# Designing a minibinder for a PadR domain

The target is a PadR N-terminal domain-containing transcription regulator from Candidatus Bathyarchaeota. Its binding site combines helical surfaces, neighboring loops and strands, and is rich in aromatic and basic side chains.

Target sequence: MECTGSAELYLDQLIKRLIINLLDIHLLRILQKKPLWGYKIKKFIETTYGIKIRHSILYPTLNELEKNGFLDSQKKTKSGRVRKVYKITEKGKKYIESYYYILNDQIHNKDLI

Starting binder, a helical protein of 70 residues: GEIDLYDKMWDILDFLKRLIREGSKEDREEAKKILKAMKKELEKEIKTSKNPFVVDNLLDKIDDLLKEAQ

Modelled complex:
Amino acid sequence: MECTGSAELYLDQLIKRLIINLLDIHLLRILQKKPLWGYKIKKFIETTYGIKIRHSILYPTLNELEKNGFLDSQKKTKSGRVRKVYKITEKGKKYIESYYYILNDQIHNKDLI
Amino acid sequence: GEIDLYDKMWDILDFLKRLIREGSKEDREEAKKILKAMKKELEKEIKTSKNPFVVDNLLDKIDDLLKEAQ
Repeated sequence: MECTGSAELYLDQLIKRLIINLLDIHLLRILQKKPLWGYKIKKFIETTYGIKIRHSILYPTLNELEKNGFLDSQKKTKSGRVRKVYKITEKGKKYIESYYYILNDQIHNKDLI
Repeated sequence: GEIDLYDKMWDILDFLKRLIREGSKEDREEAKKILKAMKKELEKEIKTSKNPFVVDNLLDKIDDLLKEAQ
């Protein structure tokens, strides 16, 4: 009872820390699959990782990624409403590649020796 | 600020989602009334909001919840 519940709680906390503290990377990973707007990004993160991302965190992160050239956006109008659809750029793809390079070294313990 | 208010509205929508999924028939009908009222106000709000894309997210969630409540 105790051990099983405790292990699942730790995994949930680890996932949350990974996603939240590296939100810029994971937004790029999500948008690498296809362009999305804010609602769909929030919904994907909630359904996939069980994490509710605040708009007060999400939009400054998206704006900074766009400002720095990791994302592009297009404004689209639907039912009289304006939305921004975000798309990863080539610069953003290269940033993800660098992230994967670092993770690969860690997975194979190359950084420890 | 304005986004913090919108995030609080998002929390209200999550509560209404619970009422729709787990509440009585009367709870579900009340949630629908609140959602429709919120939608009306947010459709006005989006025209003057400094963060219209956040208001759009709220409206998208409301539309999904109204569909779920049918």

All structures here are models, and every statement about binding is a prediction drawn from them rather than a measurement. Each mutant is made from, and compared with, the incumbent, the leading design at that point.

## Helix 3 and the aromatic patch

Problem: What does D60I, in the binder's helix 3, do?

Solution: The predicted effect is negative. D60 hydrogen-bonds to target W37, rests against Y39 and forms salt bridges with R81 and R83. Isoleucine can make none of these polar links, a likely explanation, although the mutant cannot be placed reliably on the target.

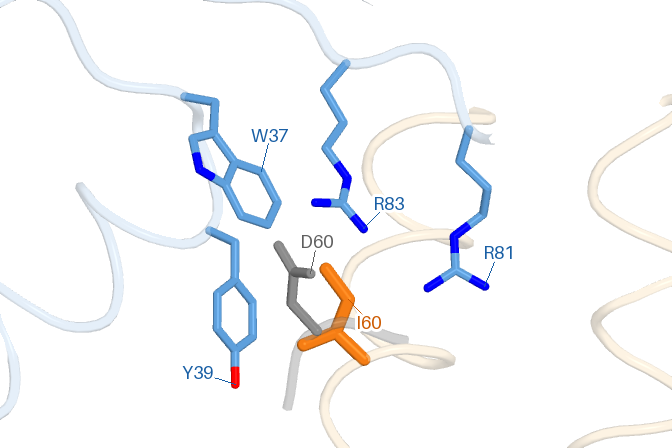
D60I beside target W37, Y39, R81 and R83, with the old side chain gray, the new one orange and target residues blue. Each close-up shows one of several predicted models, with close polar atoms joined by dashes; the description keeps to bonds found in a majority of the models.

Problem: How does N57E, in the same helix, fare?

Solution: It has a strongly negative predicted effect. N57 nestles against target G38, Y39 and H55, hydrogen-bonding to the Y39 backbone and to H55 and Y59. Glutamate may be too long for this niche, but the mutant's position is uncertain.

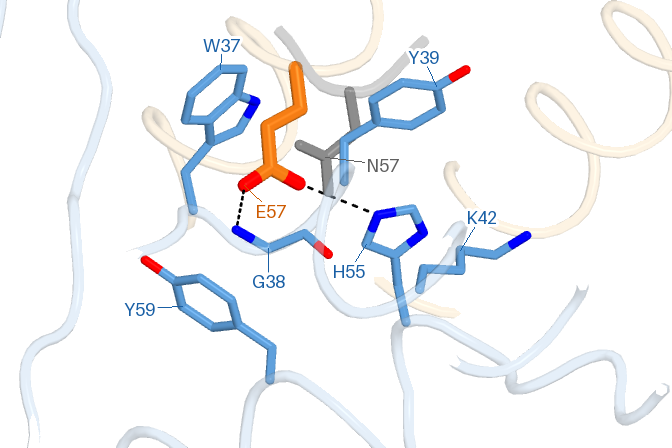
N57E near target G38, Y39, H55 and Y59.

Problem: What follows from D56F with L59N?

Solution: Together their predicted effect is strongly negative. Binder D56 pairs with target R81 and R83, while binder L59 leans on R81. The changes remove a charge and a nonpolar surface, but neither is isolated and no dependable binding arrangement emerges.

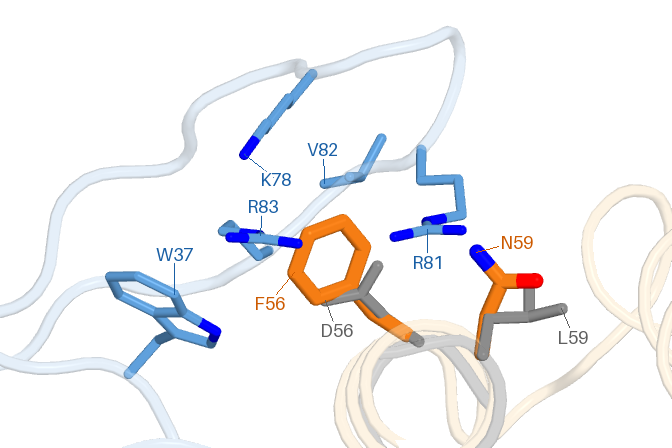
D56F and L59N overlaid on the earlier design's pose, near target R81, V82 and R83.

Problem: What about D56Q with N57M?

Solution: Again the predicted effect is strongly negative. Glutamine lacks the charge that pairs with the target's arginines, and methionine cannot reproduce the hydrogen bonds of binder N57. That second loss may matter greatly, but the changes come together and the modeled placement is doubtful.

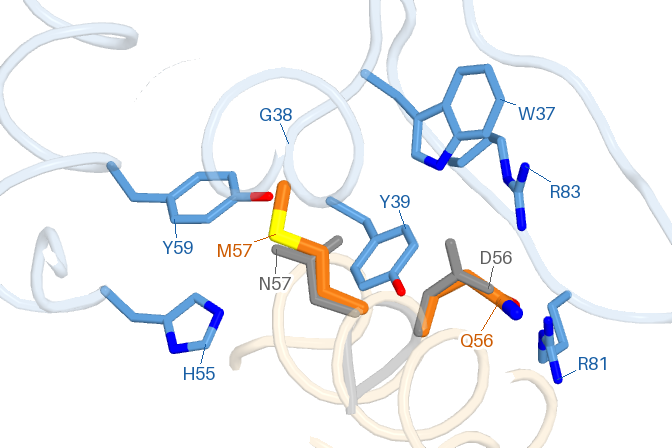
D56Q and N57M overlaid on the earlier design's pose, near target Y39, H55, Y59, R81 and R83.

## The charged surfaces of helices 1 and 3

Problem: Does K17N, in helix 1, alter predicted binding?

Solution: The predicted effect is neutral, and the incumbent stays. Neither lysine nor asparagine keeps a lasting hold on the target here, which probably explains the indifference.

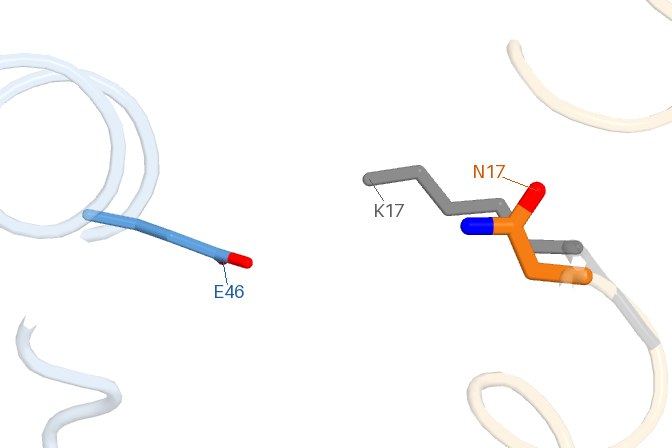
K17N near target E46.

Problem: How do D56S and L59H work together in helix 3?

Solution: The pair has a negative predicted effect. Serine cannot form aspartate's salt bridges to target R81 and R83, and histidine replaces the leucine against R81 with a polar ring. With the geometry unresolved, either change could be responsible.

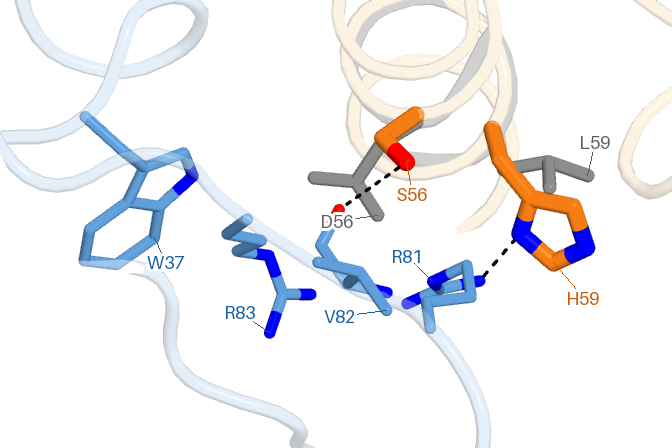
D56S and L59H near target R81, V82 and R83.

Problem: What happens with D14T in helix 1?

Solution: Its predicted effect is negative. Binder D14 forms a salt bridge with target K52 but also lies near the like-charged E46. Threonine engages neither, while binder N57 gains contact with target Y59. The attraction to K52 seems to outweigh the repulsion.

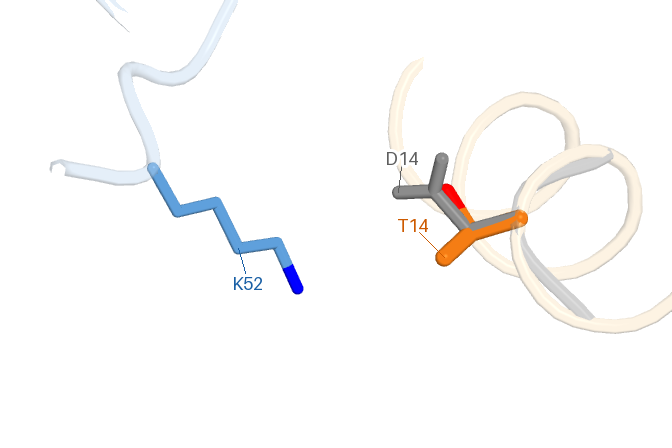
D14T near target K52.

Problem: What does lengthening a helix 1 acid through D7E do?

Solution: The predicted effect is neutral, so D7 stays. Glutamate still lies against target R54 and H55 and keeps hydrogen bonds to H55 and to the H55 and S56 backbone. It loses the R54 salt bridge and the S56 side-chain bond, and binder I3 loses touch with H55 and S56. The retained bonds may be the important ones.

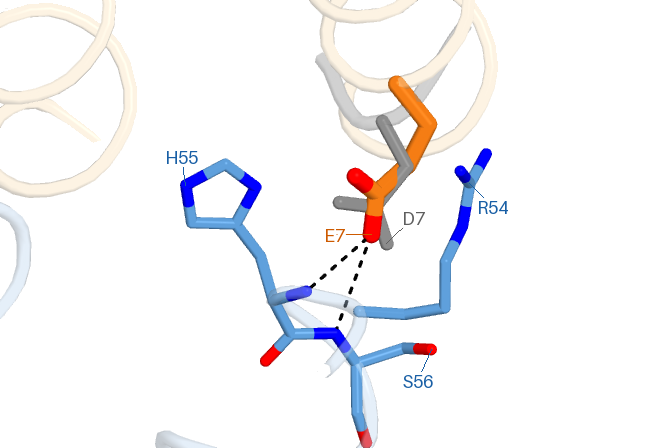
D7E near target R54, H55 and S56.

Problem: What comes of K61L with D63S in helix 3?

Solution: Their joint predicted effect is neutral, and neither is kept. Leucine rests on target Y39 as lysine does, while serine gives up the salt bridge to target R81. Both changes may be harmless, or they may cancel.

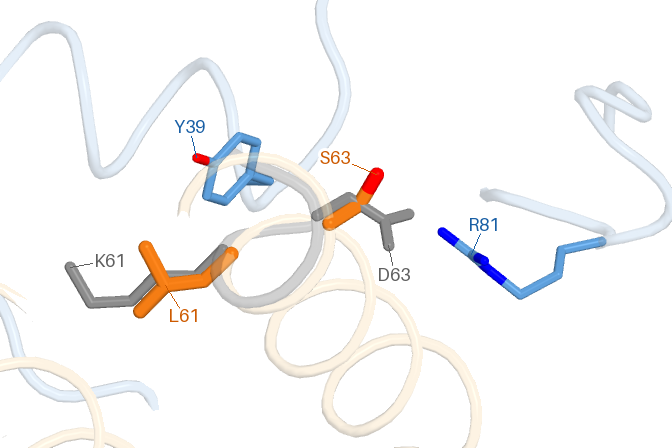
K61L and D63S near target Y39 and R81.

## The middle of helix 3

Problem: How does D56M fare alone?

Solution: Here the predicted effect is negative. Methionine trades salt bridges with target R81 and R83 for nonpolar contact with R81 and V82. Binder F53 gains contact with target K75, but binder K39 comes near the like-charged R81. The exchange appears unfavorable for this side chain in this setting.

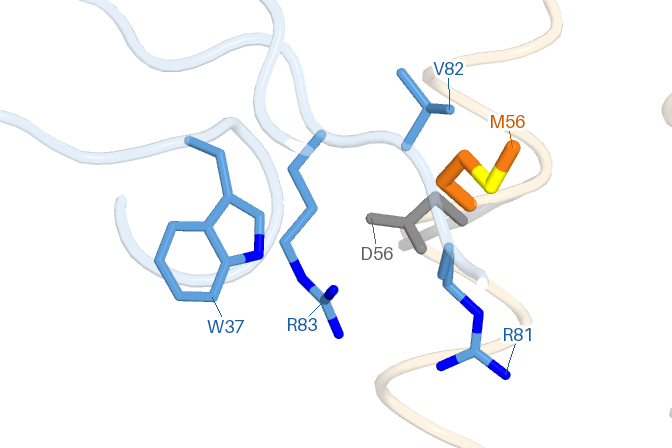
D56M near target R81, V82 and R83.

Problem: What does N57D do?

Solution: The predicted effect is strongly positive, and this mutant becomes the incumbent. Aspartate keeps asparagine's contacts, including the hydrogen bonds to the target's Y39 backbone, H55 and Y59, and now also presses against Y59. A charged acceptor of nearly the same shape plausibly strengthens those bonds on this basic surface. Since N57E also brings a charge, length seems to matter too.

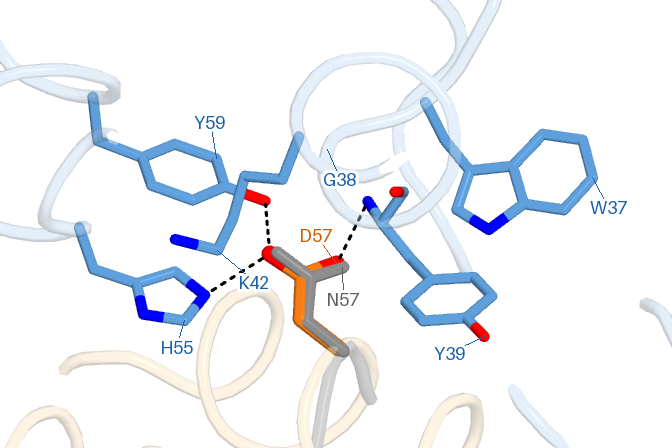
N57D near target G38, Y39, H55 and Y59.

Problem: What results from D11N in helix 1 with D60H in helix 3?

Solution: The predicted effect is strongly negative. Binder N11 loses the salt bridge to target R54. Binder H60 lies against target W37 and Y39 but lacks the W37 hydrogen bond and the arginine salt bridges. Binder D7 also loses its polar links to target R54, and binder D57 its contact with target G38. The changes are not separated, though D60I likewise suggests that position 60 needs its acid.

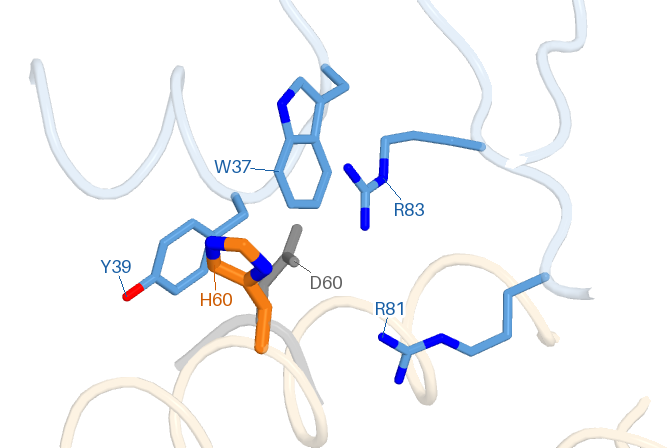
D60H near target W37, Y39, R81 and R83.

Problem: How does K17R combine with D57N?

Solution: The combination has a negative predicted effect. Binder R17 gains a salt bridge to target E46, while N57 keeps its hydrogen bonds but no longer presses against target Y59. The earlier single change at 57 points to the return to asparagine as the likely cause.

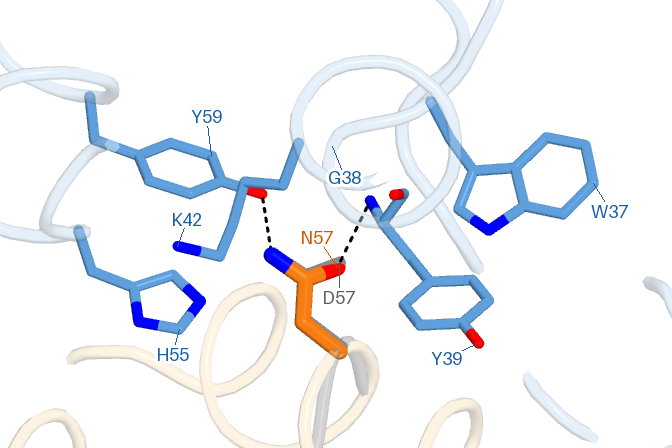
D57N near target G38, Y39, H55 and Y59.

Problem: What do D56Q and K61M do together?

Solution: The predicted effect is positive, and both join D57 in the new incumbent. Glutamine gives up the salt bridges at 56 and rests on target R81. Methionine keeps contact with target Y39 while removing a positive charge facing a basic site. Binder K17 now pairs with target E46 and binder F53 touches target K75, though binder K39 approaches the like-charged R81.

Neither change can take sole credit. D56Q also appears in the poorly ranked mutant with N57M, so its value may depend on its neighbors.

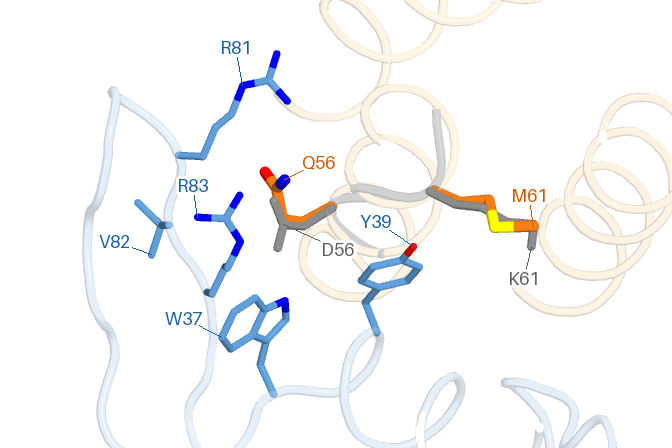
D56Q and K61M near target Y39, R81 and R83.

## The flanks of the interface

Problem: What is the effect of K17E with R18Y in helix 1?

Solution: The predicted effect is neutral, leaving the incumbent in place. At binder position 17, a salt bridge with target E46 becomes a like-charge encounter. Binder Y18 makes no persistent contact but removes arginine's repulsion with target K52. These may offset each other, or both may matter little.

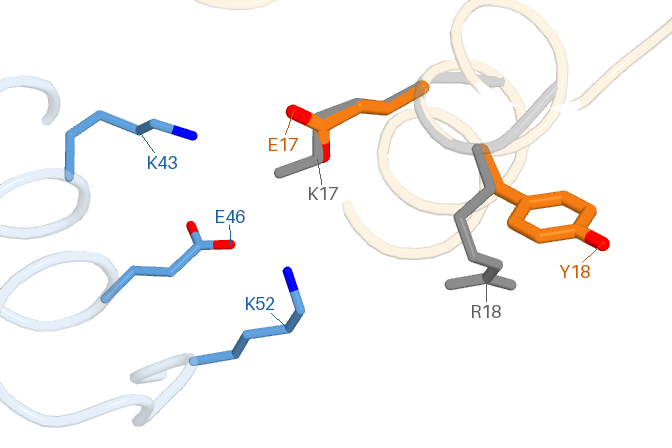
K17E and R18Y near target K43, E46 and K52.

Problem: How does F53Y, in helix 3, compare?

Solution: Its predicted effect is neutral, and F53 stays. Tyrosine loses contact with target K75 but still lies against Y59, V82, R83 and K84. The shared ring probably does the work.

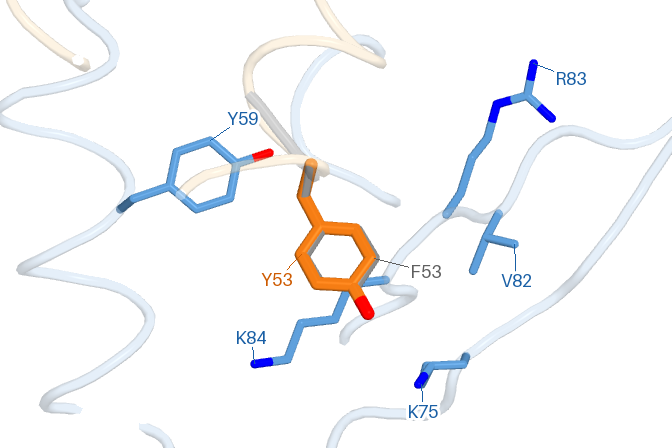
F53Y near target Y59, K75, V82, R83 and K84.

## What the target wants from a binder

The best design carries D56Q, N57D and K61M. It is predicted to bind far better than the start, with a confidently modeled interface.

Final sequence: GEIDLYDKMWDILDFLKRLIREGSKEDREEAKKILKAMKKELEKEIKTSKNPFVVQDLLDMIDDLLKEAQ

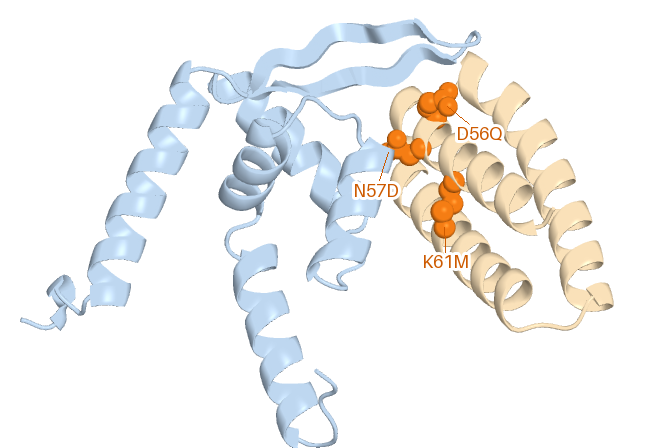
The final complex, with the target pale blue, the binder pale orange and side chains that differ from the start as orange spheres.

Above all, the predictions favor aspartate at binder position 57, a short acceptor for the target's Y39 backbone, H55 and Y59. They also favor D60 facing target W37 and R83, and D14 facing target K52. Either acid serves at binder position 7, beside target H55 and S56, and either phenylalanine or tyrosine at 53. Q56 and M61 are favored as a pair alongside D57.

Binder W10, V54 and D64 also line the modeled interface around target Y39 and H55, but they are untested, and D11 is never changed alone. Binder position 17 appears tolerant.

The predictions argue against longer side chains at 57, against removing the acid at 14 or 60, and against methionine alone at 56. A new salt bridge or extra nonpolar contact is not enough by itself: the clearest predicted gain comes from adding charge while preserving a close fit.